# Reading a Nanobody Interface on a GFA Family Protein

We begin with a glutamate. It sits in a loop of the target, beside a greasy patch of strands, and the starting binder meets it with both a tyrosine and an arginine. An acid next to an oily surface asks two different things of a binder, and that pairing makes this site worth studying.

The target is a GFA family protein from *Sapientia aquatica*; the sequence shown may be a single domain of it. The binder is a nanobody, a single antibody domain that makes contact largely through three loops, CDR1, CDR2 and CDR3.

Target sequence: MSAPTAMTPANLLRGGCYCGAVRYQTDGVASHITNCHCTICRRTTGAPFVGWFSVPVERFVFTQGVPTFYHSTPDGRRSFCSTCGTQITFNHGNDPELIDITICSLDDPEHFAPESHIHVSTKLKWVHLHDDQPSYLNAREDG

Starting binder sequence: DVQLQASGGGSVQAGGSLRLSCVASQNISGFHFMGWYRQVPGSQRERVALIVFGFTSYAGSVEGRFTISRDNAKNSIYLQMNNLKPEDSAVYYCRAILLGDYWGQGTQVTVSS

Co-folded model of the target and the binder:
């Protein structure tokens, strides 16, 4: 058993999978807080879209358990809990310094509200967006 | 708990080569973040090269000259440093992150002109 959590900054966040087998924490500055409508996100989660946020990879650590990794594309790596299926992280080879984390795997998923929609070219038509957030057909210029 | 032991530093003339090694005290096949950092006295540690989920990344100042690699069978991470410059002189530290954030003790690299 480890000592109490070592990170206590005001931006310390914790999360994990549904069953508790995989846990993580981060004190990284978040960016790219977005809803992704791409077909891979939809099929890997079974959800119509997935909320994500990014932190610097060196500010992210798994604190309990080791997730399973899936190579969804030649340049994409996704992690999930093999016991309960919760999708946790995504890494892209074109931006290896950042790690994307599912908002809904946070202990407090209300901490981040998405600020945009990406990959709306594959948004399901029965999903009706009523926010004022910008929408991008594909990825944003800055990711 | 994981211990990392860095070695392979030394003195070399500019244009030379060195290979740094970092040996872990346990199996590294599950580690998805590994890297090399360097530090000169009075400065913050700076990133040199990373392997993150199988993707490599390099600081601009070393790109094309340095190569990071891993050998899971030897529980080792390497940094091949070619065409060394005096500005590459520093203490080099290996780092690994999985169920904790682990640092090696460092190995000195000195490049003379």
């Amino acid at each position: 058993m480890s000592a109490p959590t070592a990170m206590t900054p005001a931006n310390l966040l914790r999360g994990g999978c549904y069953c508790g087998a995989v846990r993580y924490q981060t004190d990284g500055v978040a960016s790219h807080i977005t809803n992704c409508h791409c077909t891979i996100c939809r099929r890997t989660t079974g959800a119509p879209f997935v909320g994500w946020f990014s932190v610097p990879v060196e500010r992210f650590v798994f604190t309990q358990g080791v997730p399973t990794f899936y190579h969804s594309t030649p340049d994409g790596r996704r992690s999930f809990c093999s016991t309960c299926g919760t999708q946790i992280t995504f890494n892209h080879g074109n931006d290896p310094e950042l790690i994307d984390i599912t908002i809904c795997s946070l202990d407090d998923p209300e901490h981040f509200a998405p600020e945009s929609h990406i990959h709306v070219s594959t948004k399901l038509k029965w999903v009706h967006l009523h926010d004022d957030q910008p929408s991008y057909l594909n990825a944003r210029e800055d990711g | 708990d994981v211990q990392l032991q860095a070695s392979g530093g030394g003195s070399v003339q500019a244009g030379g080569s060195l290979r740094l090694s970092c040996v872990a005290s346990q199996n590294i096949s599950g580690f998805h973040f590994m890297g090399w950092y360097r530090q000169v006295p009075g400065s913050q540690r700076e990133r040199v090269a990373l392997i993150v989920f199988g993707f490599t990344s390099y600081a601009g100042s070393v790109e094309g000259r340095f190569t990071i690699s891993r050998d899971n069978a030897k529980n080792s991470i390497y940094l091949q440093m070619n065409n060394l410059k005096p500005e590459d002189s520093a203490v080099y530290y290996c780092r690994a992150i999985l169920l904790g954030d682990y640092w090696g003790q460092g190995t000195q690299v000195t490049v003379s002109s």

Residues are numbered sequentially along each chain, not by an antibody scheme. Structures and binding outcomes alike are computed, with no experiment behind them.

The glutamate is target Glu58. In the starting model, binder Tyr37 hydrogen-bonds to it and binder Arg95 forms a salt bridge with it. Nearby, binder Arg47 pairs with target Glu97. Binder Phe53 lies over the strand residues Phe69, Arg77, Asn91 and Ile99 of the target, while CDR3 runs along target Val61 to Val66. Each trial below is compared with the current lead, the best design so far.

## The CDR2 rim and the loop around Glu58

Trial 1 makes the edit F55L + S57T, both in CDR2. Phe55 covers a broad stretch of the target, touching Asp75, Arg77, Asn91, His92 and Gly93, while Ser57 rests against target Pro96. Modeling suggests that, upon F55L + S57T, the binder loses affinity for the target. The model gives no trustworthy placement for either new side chain, so there are no new contacts to read. Leucine lacks the flat aromatic face of phenylalanine, which may matter at so wide a contact, but the two edits are not separated. The starting design stays the current lead.

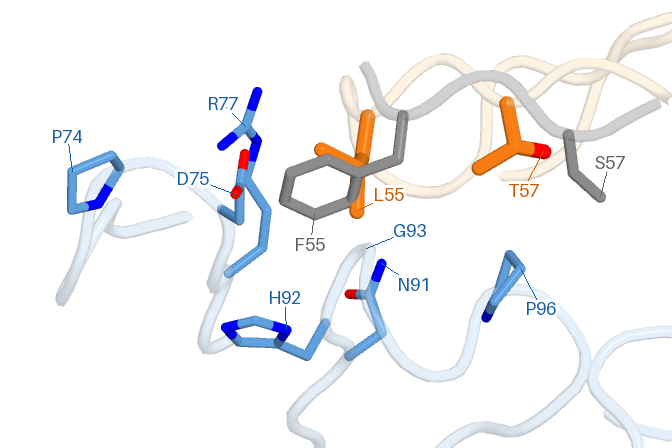
Close-up of F55L + S57T, with the old side chains in gray, the new ones in orange, and target residues Pro74, Asp75, Arg77, Asn91, His92, Gly93 and Pro96 in blue. Dashes in these pictures mark polar contacts in a single prediction; the text counts only contacts that most of the models share.

Trial 2 makes the edit F33A + S57A. Phe33, in CDR1, lies against target Val57 and Glu58; Ser57 again touches Pro96. It seems that F33A + S57A, when placed in the current lead, is favorable to predicted binding. Ala33 keeps only the contact with Val57, and Ala57 moves from Pro96 to target Glu97. Around them, binder Leu50 now reaches Glu97 and binder Ile97 reaches Glu58, though Phe53 gives up target Ile99. A likely reading is that the smaller residue at 33 leaves room for its neighbors to settle closer; how much each edit contributes is unknown. This design becomes the current lead.

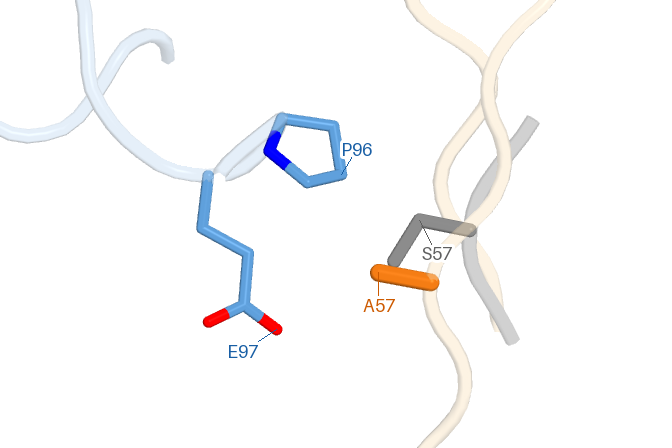
Close-up of S57A with target residues Pro96 and Glu97.

## CDR3 along the strand, with CDR1 beside it

Trial 3 makes the edit G30N + L99I. Gly30, in CDR1, has no steady contact with the target. Leu99, in CDR3, touches target Phe62, Thr63, Gln64 and Val66. If G30N + L99I is introduced, the predicted verdict for binding is improvement. Asn30 still makes no steady contact, and Ile99 settles on Gly65 and Val66, a smaller set than before. The gains lie elsewhere: Tyr37 now touches target Thr5, and the side chain of Arg95 hydrogen-bonds to the backbone of Thr5. Those contacts fit a better interface, but they do not show how either edit brings them about. The pair is carried forward into the current lead.

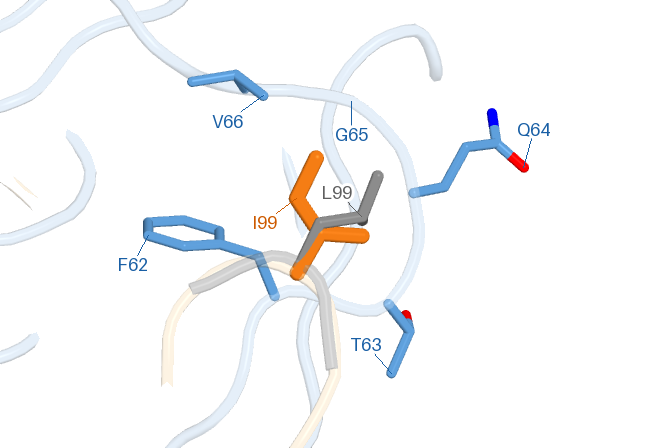
Close-up of L99I with target residues Phe62, Thr63, Gln64, Gly65 and Val66.

Trial 4 makes the edit G100S. Gly100, in CDR3, has no side chain; its backbone hydrogen-bonds to the backbone of target Phe62. For predicted binding to the target, G100S is detrimental. Ser100 only grazes target Val61, the backbone pairing is gone, and the whole pose shifts. Phe31 picks up Phe62 and Val66, and Phe55 picks up Asn91, but Tyr37 loses both Thr5 and Glu58, and Phe55 loses Pro96. Even a small side chain is probably too much where the two backbones meet this closely. The current lead is unchanged.

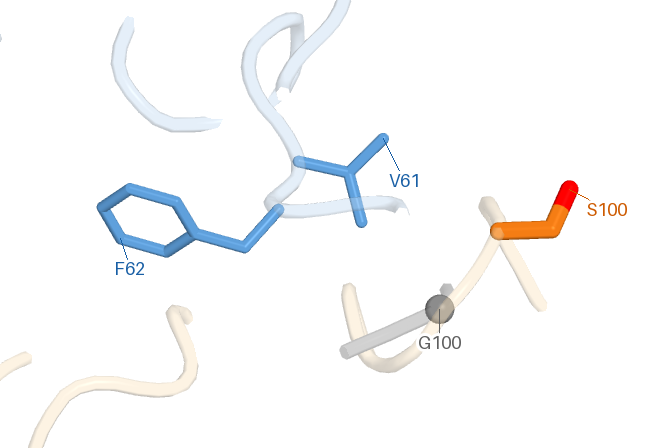
Close-up of G100S with target residues Val61 and Phe62.

Trial 5 makes the edit F31I + L98V. Phe31, in CDR1, lies against target Phe69. Leu98, in CDR3, does two jobs at target Phe62: its side chain packs there and its backbone pairs with the strand. Flag on F31I + L98V: a large predicted loss of affinity. Ile31 finds no steady contact, and Val98 merely brushes Val61. The pose shifts, bringing His32 onto target Phe60 and Val61, with a side-chain hydrogen bond to the backbone of Phe60. In exchange, Tyr37 loses Thr5 and Glu58, and Leu50 loses Val57. Valine is shorter than leucine and may not fill the space at Phe62, but the trial cannot divide the blame. The current lead stands.

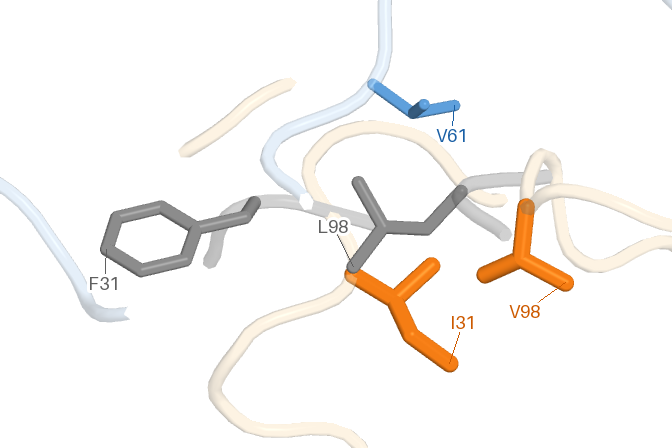
Close-up of F31I + L98V, the old binder laid onto the new pose, with target residue Val61.

## The CDR2 aromatic over the strands

Trial 6 makes the edit F53L + I97Y. Phe53, in CDR2, covers target Phe69, Arg77 and Asn91. Ile97, in CDR3, touches target Glu58 and Val61. Consequence of F53L + I97Y: weakened binding, by prediction. Leu53 holds all three of its predecessor's contacts, whereas Tyr97 trades Glu58 and Val61 for Val57. His32 gains Phe69, Ala57 gains Pro96 and Leu98 gains Phe60, while Phe31 loses Phe69, Leu50 loses Val57 and Ile99 loses Gly65. The contacts change more at 97 than at 53, which hints that the bulkier tyrosine is the poorer fit, but this trial alone cannot settle it. The current lead stays.

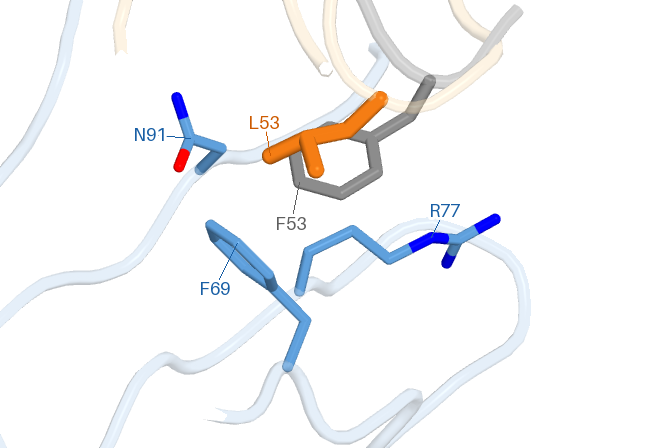
Close-up of F53L with target residues Phe69, Arg77 and Asn91.

Trial 7 makes the edit F53P, at the same CDR2 position, where Phe53 still spans Phe69, Arg77 and Asn91. Modeling suggests that, upon F53P, the binder loses much of its affinity for the target. Pro53 keeps only Arg77, and the pose shifts. His32 moves onto Phe60, Arg47 meets Glu58, and the Arg95 side chain hydrogen-bonds to the backbone of Glu58. Lost are Phe31 on Phe69, Tyr37 on Thr5 and Phe55 on Arg77. Proline is small and rigid, so it probably cannot cover the surface that phenylalanine does. The current lead is unchanged.

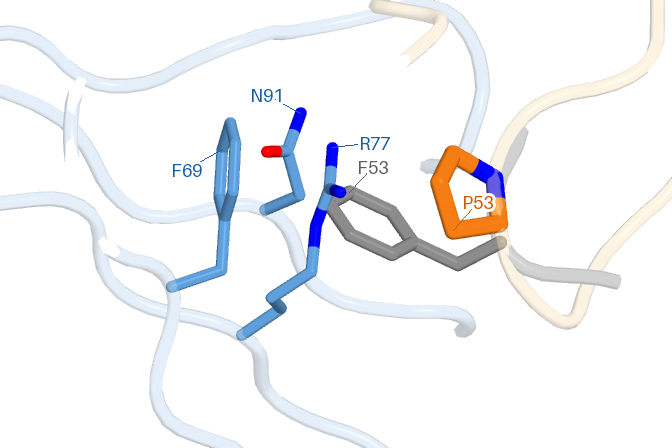
Close-up of F53P with target residues Phe69, Arg77 and Asn91.

## CDR1 at Phe69, and the loop at Pro96

Trial 8 makes the edit F31L. In the current lead, Phe31 rests on target Phe69. It seems that F31L, when placed in the current lead, is favorable to predicted binding. Leu31 itself has no steady contact. Instead His32 takes up Phe69, Val52 reaches Pro96, and Ile97 exchanges Val61 for Val57. Phe55 loses Arg77, and Ile99 loses Gly65. One plausible reason is that the smaller leucine gives way, leaving Phe69 to the neighboring histidine. F31L joins the current lead.

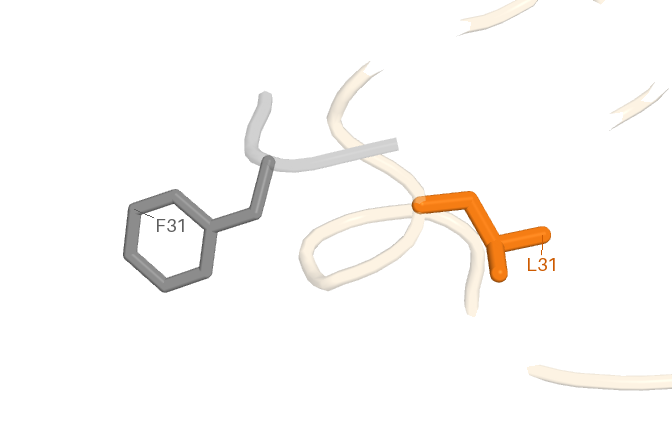
Close-up of F31L, the old binder laid onto the new pose, with no target residue close enough to be drawn.

Trial 9 makes the edit V52Q + G100Y. Val52, in CDR2, touches target Pro96; Gly100 pairs backbone to backbone with Phe62. If V52Q + G100Y is introduced, the predicted verdict for binding is marked impairment. Neither new side chain has a reliable modelled position, so the contacts cannot explain the result. Tyrosine is far larger than the serine tried at 100 before, so crowding there is a fair suspicion, but polar glutamine against proline may also cost something. The current lead remains.

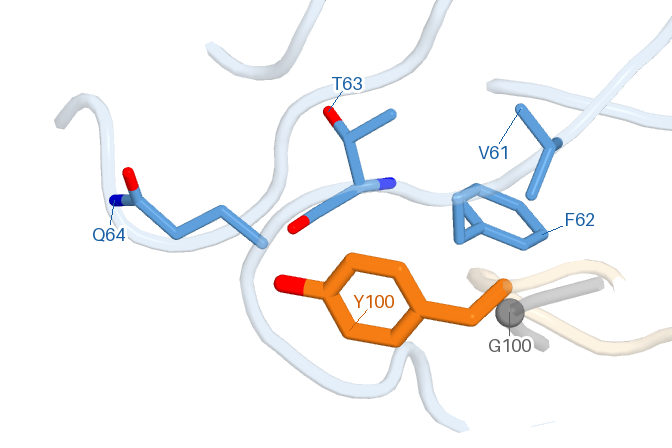
Close-up of G100Y, the variant laid onto the earlier design's pose, with target residues Val61, Phe62, Thr63 and Gln64.

## The hydrophobic tip of CDR3

Trial 10 makes the edit I99L. Ile99 now touches target Val66 and Phe69. For predicted binding to the target, I99L is neutral. Leu99 keeps Phe69 and exchanges Val66 for Phe62, while the backbone pairing of Gly100 with Phe62 drops out of the model. The two side chains are similar in size and equally oily, which may be why either serves. The current lead keeps its isoleucine.

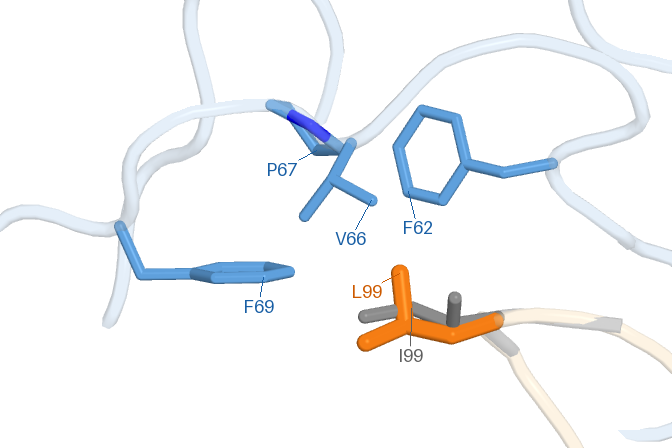
Close-up of I99L with target residues Phe62, Val66, Pro67 and Phe69.

Trial 11 makes the edit L98I + G100S. Leu98 now nestles among target Phe60, Phe62 and Phe69, and its backbone, like that of Gly100, pairs with Phe62. Flag on L98I + G100S: a large predicted loss of affinity. No dependable placement emerges for either residue. The serine already looks costly alone in Trial 4, in an earlier lead; whether isoleucine adds to the harm is not resolved here. The current lead is unchanged.

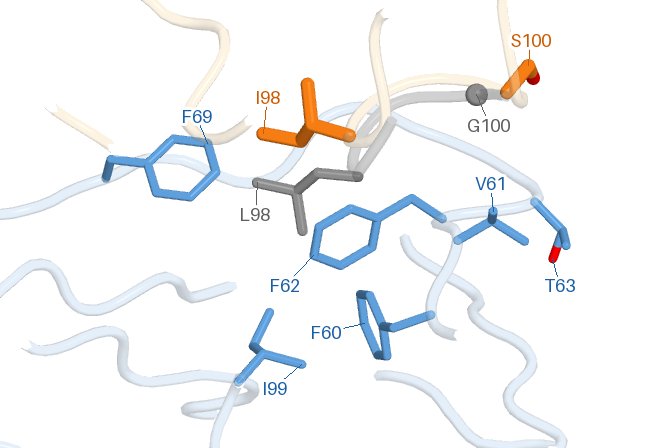
Close-up of L98I + G100S with target residues Phe60, Val61, Phe62, Thr63, Phe69 and Ile99.

## CDR2 and CDR3 working together

Trial 12 makes the edit L50T. Leu50, at the start of CDR2, lies against target Glu97. Consequence of L50T: strongly weakened binding, by prediction. Thr50 has no steady contact and the pose shifts. Val52 and Phe55 both leave Pro96, and Arg95 loses its hydrogen bond to the Thr5 backbone. Threonine is smaller and more polar than leucine, so it probably supports this part of the interface less well. The current lead stays.

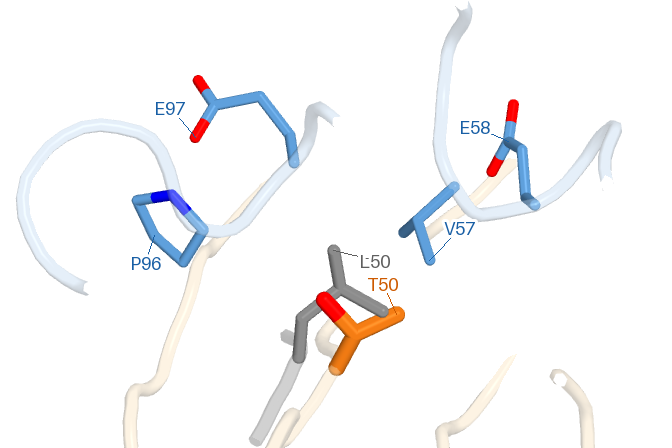
Close-up of L50T with target residues Val57, Glu58, Pro96 and Glu97.

Trial 13 makes the edit F53L, this time alone. Phe53 covers Phe69, Arg77 and Asn91 as before. Modeling suggests that, upon F53L, the binder retains its affinity for the target. Leu53 touches the same three residues, and its backbone adds a hydrogen bond to Arg77. Phe55 gains Arg77 and Ile99 gains Phe62, while Val52 loses Pro96 and Ile97 loses Glu58. Leucine seems large and oily enough to do the work of phenylalanine here. This also strengthens the suspicion against I97Y in Trial 6, although the current lead has changed since then. Phe53 stays.

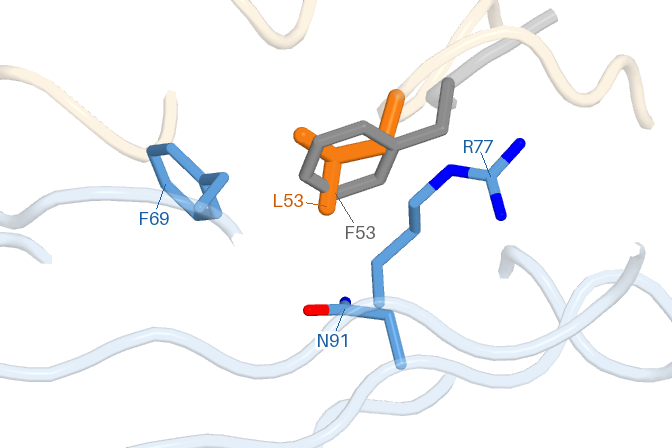
Close-up of F53L with target residues Phe69, Arg77 and Asn91.

Trial 14 makes the edit I97E + L98H. Ile97 touches target Val57 and Glu58; Leu98 sits among the three phenylalanines and pairs with the Phe62 backbone. It seems that I97E + L98H, when placed in the current lead, is highly unfavorable to predicted binding. Neither new residue can be placed with confidence. A negative charge beside Glu58 should be repelled, and histidine is more polar than leucine in an oily pocket; either or both could contribute. The current lead remains.

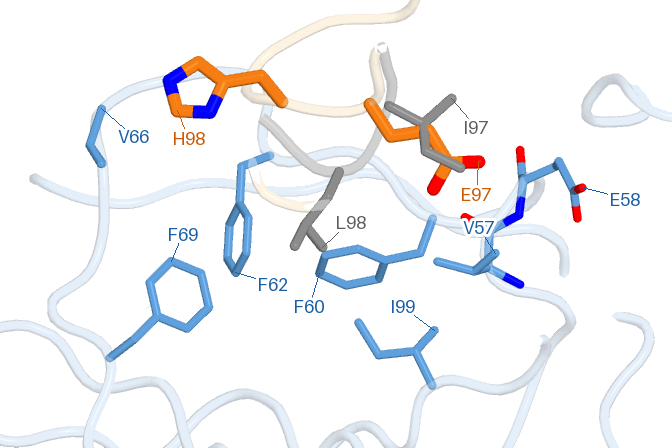
Close-up of I97E + L98H, the variant laid onto the earlier design's pose, with target residues Val57, Glu58, Phe60, Phe62, Val66, Phe69 and Ile99.

Trial 15 makes the edit L50V + L98I. Leu50 touches Glu97, and Leu98 holds its place at Phe60, Phe62 and Phe69. If L50V + L98I is introduced, the predicted verdict for binding is severe impairment. Val50 makes no steady contact, Ile98 only skims Phe62, and the shifted pose costs Arg95 its bond to the Thr5 backbone. Both edits keep an oily side chain but change its shape, so shape may matter as well as oiliness; the shares are not separable. The current lead does not change.

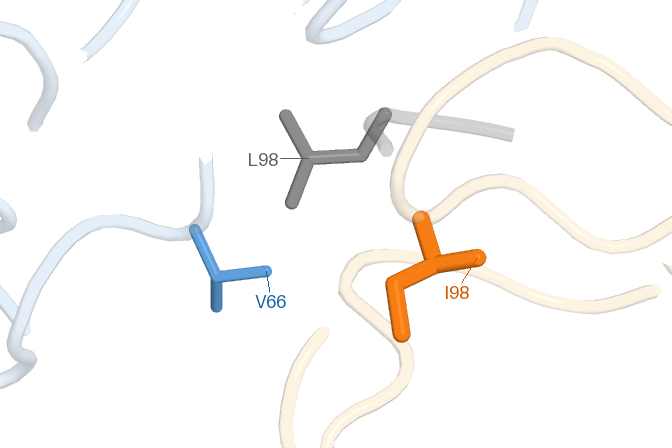
Close-up of L98I, the old binder laid onto the new pose, with target residue Val66.

## The final interface

The overall best is the design reached in Trial 8. It carries G30N, F31L, F33A, S57A and L99I, and its predicted binding is far better than the start.

Final binder sequence: DVQLQASGGGSVQAGGSLRLSCVASQNISNLHAMGWYRQVPGSQRERVALIVFGFTAYAGSVEGRFTISRDNAKNSIYLQMNNLKPEDSAVYYCRAILIGDYWGQGTQVTVSS

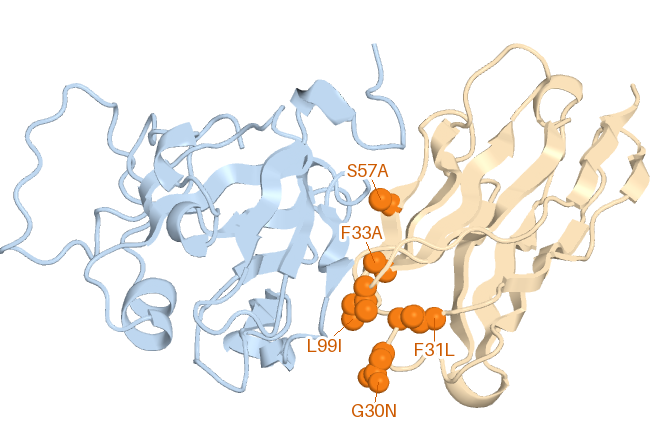
The whole final complex, target in pale blue and binder in pale orange, with the side chains that differ from the start shown as orange spheres.

## What this target wants from a binder

The predictions favor an oily CDR3 tip. Leucine at 98 sits among target Phe60, Phe62 and Phe69, and every trial that replaces it fares far worse, though always alongside another edit. Position 99 accepts isoleucine or leucine. Position 100 is best left as glycine: serine alone is harmful, and both pairs that fill this position also lose. At 97, isoleucine suits the ground between Val57 and Glu58; tyrosine and glutamate appear only in losing pairs, and an acid there is a poor bet on charge alone.

In CDR2, the predictions favor leucine at 50, with threonine clearly worse. Position 53 needs a broad oily side chain, phenylalanine or leucine, over Phe69, Arg77 and Asn91, and not proline. Keeping phenylalanine at 55 and valine at 52 is prudent, though their replacements are tested only in pairs. In CDR1, leucine at 31 is favored over phenylalanine, leaving His32 to meet Phe69. Small alanines at 33 and 57 help as a pair.

Around the acids, Tyr37 and Arg47 engage Glu58 in the final model, while Arg95 touches it and hydrogen-bonds to the Thr5 backbone. None of these three is ever edited, so their value is inferred from contacts alone. The sensible course is to keep them, keep the CDR3 tip oily, and avoid bulk where the backbones pair.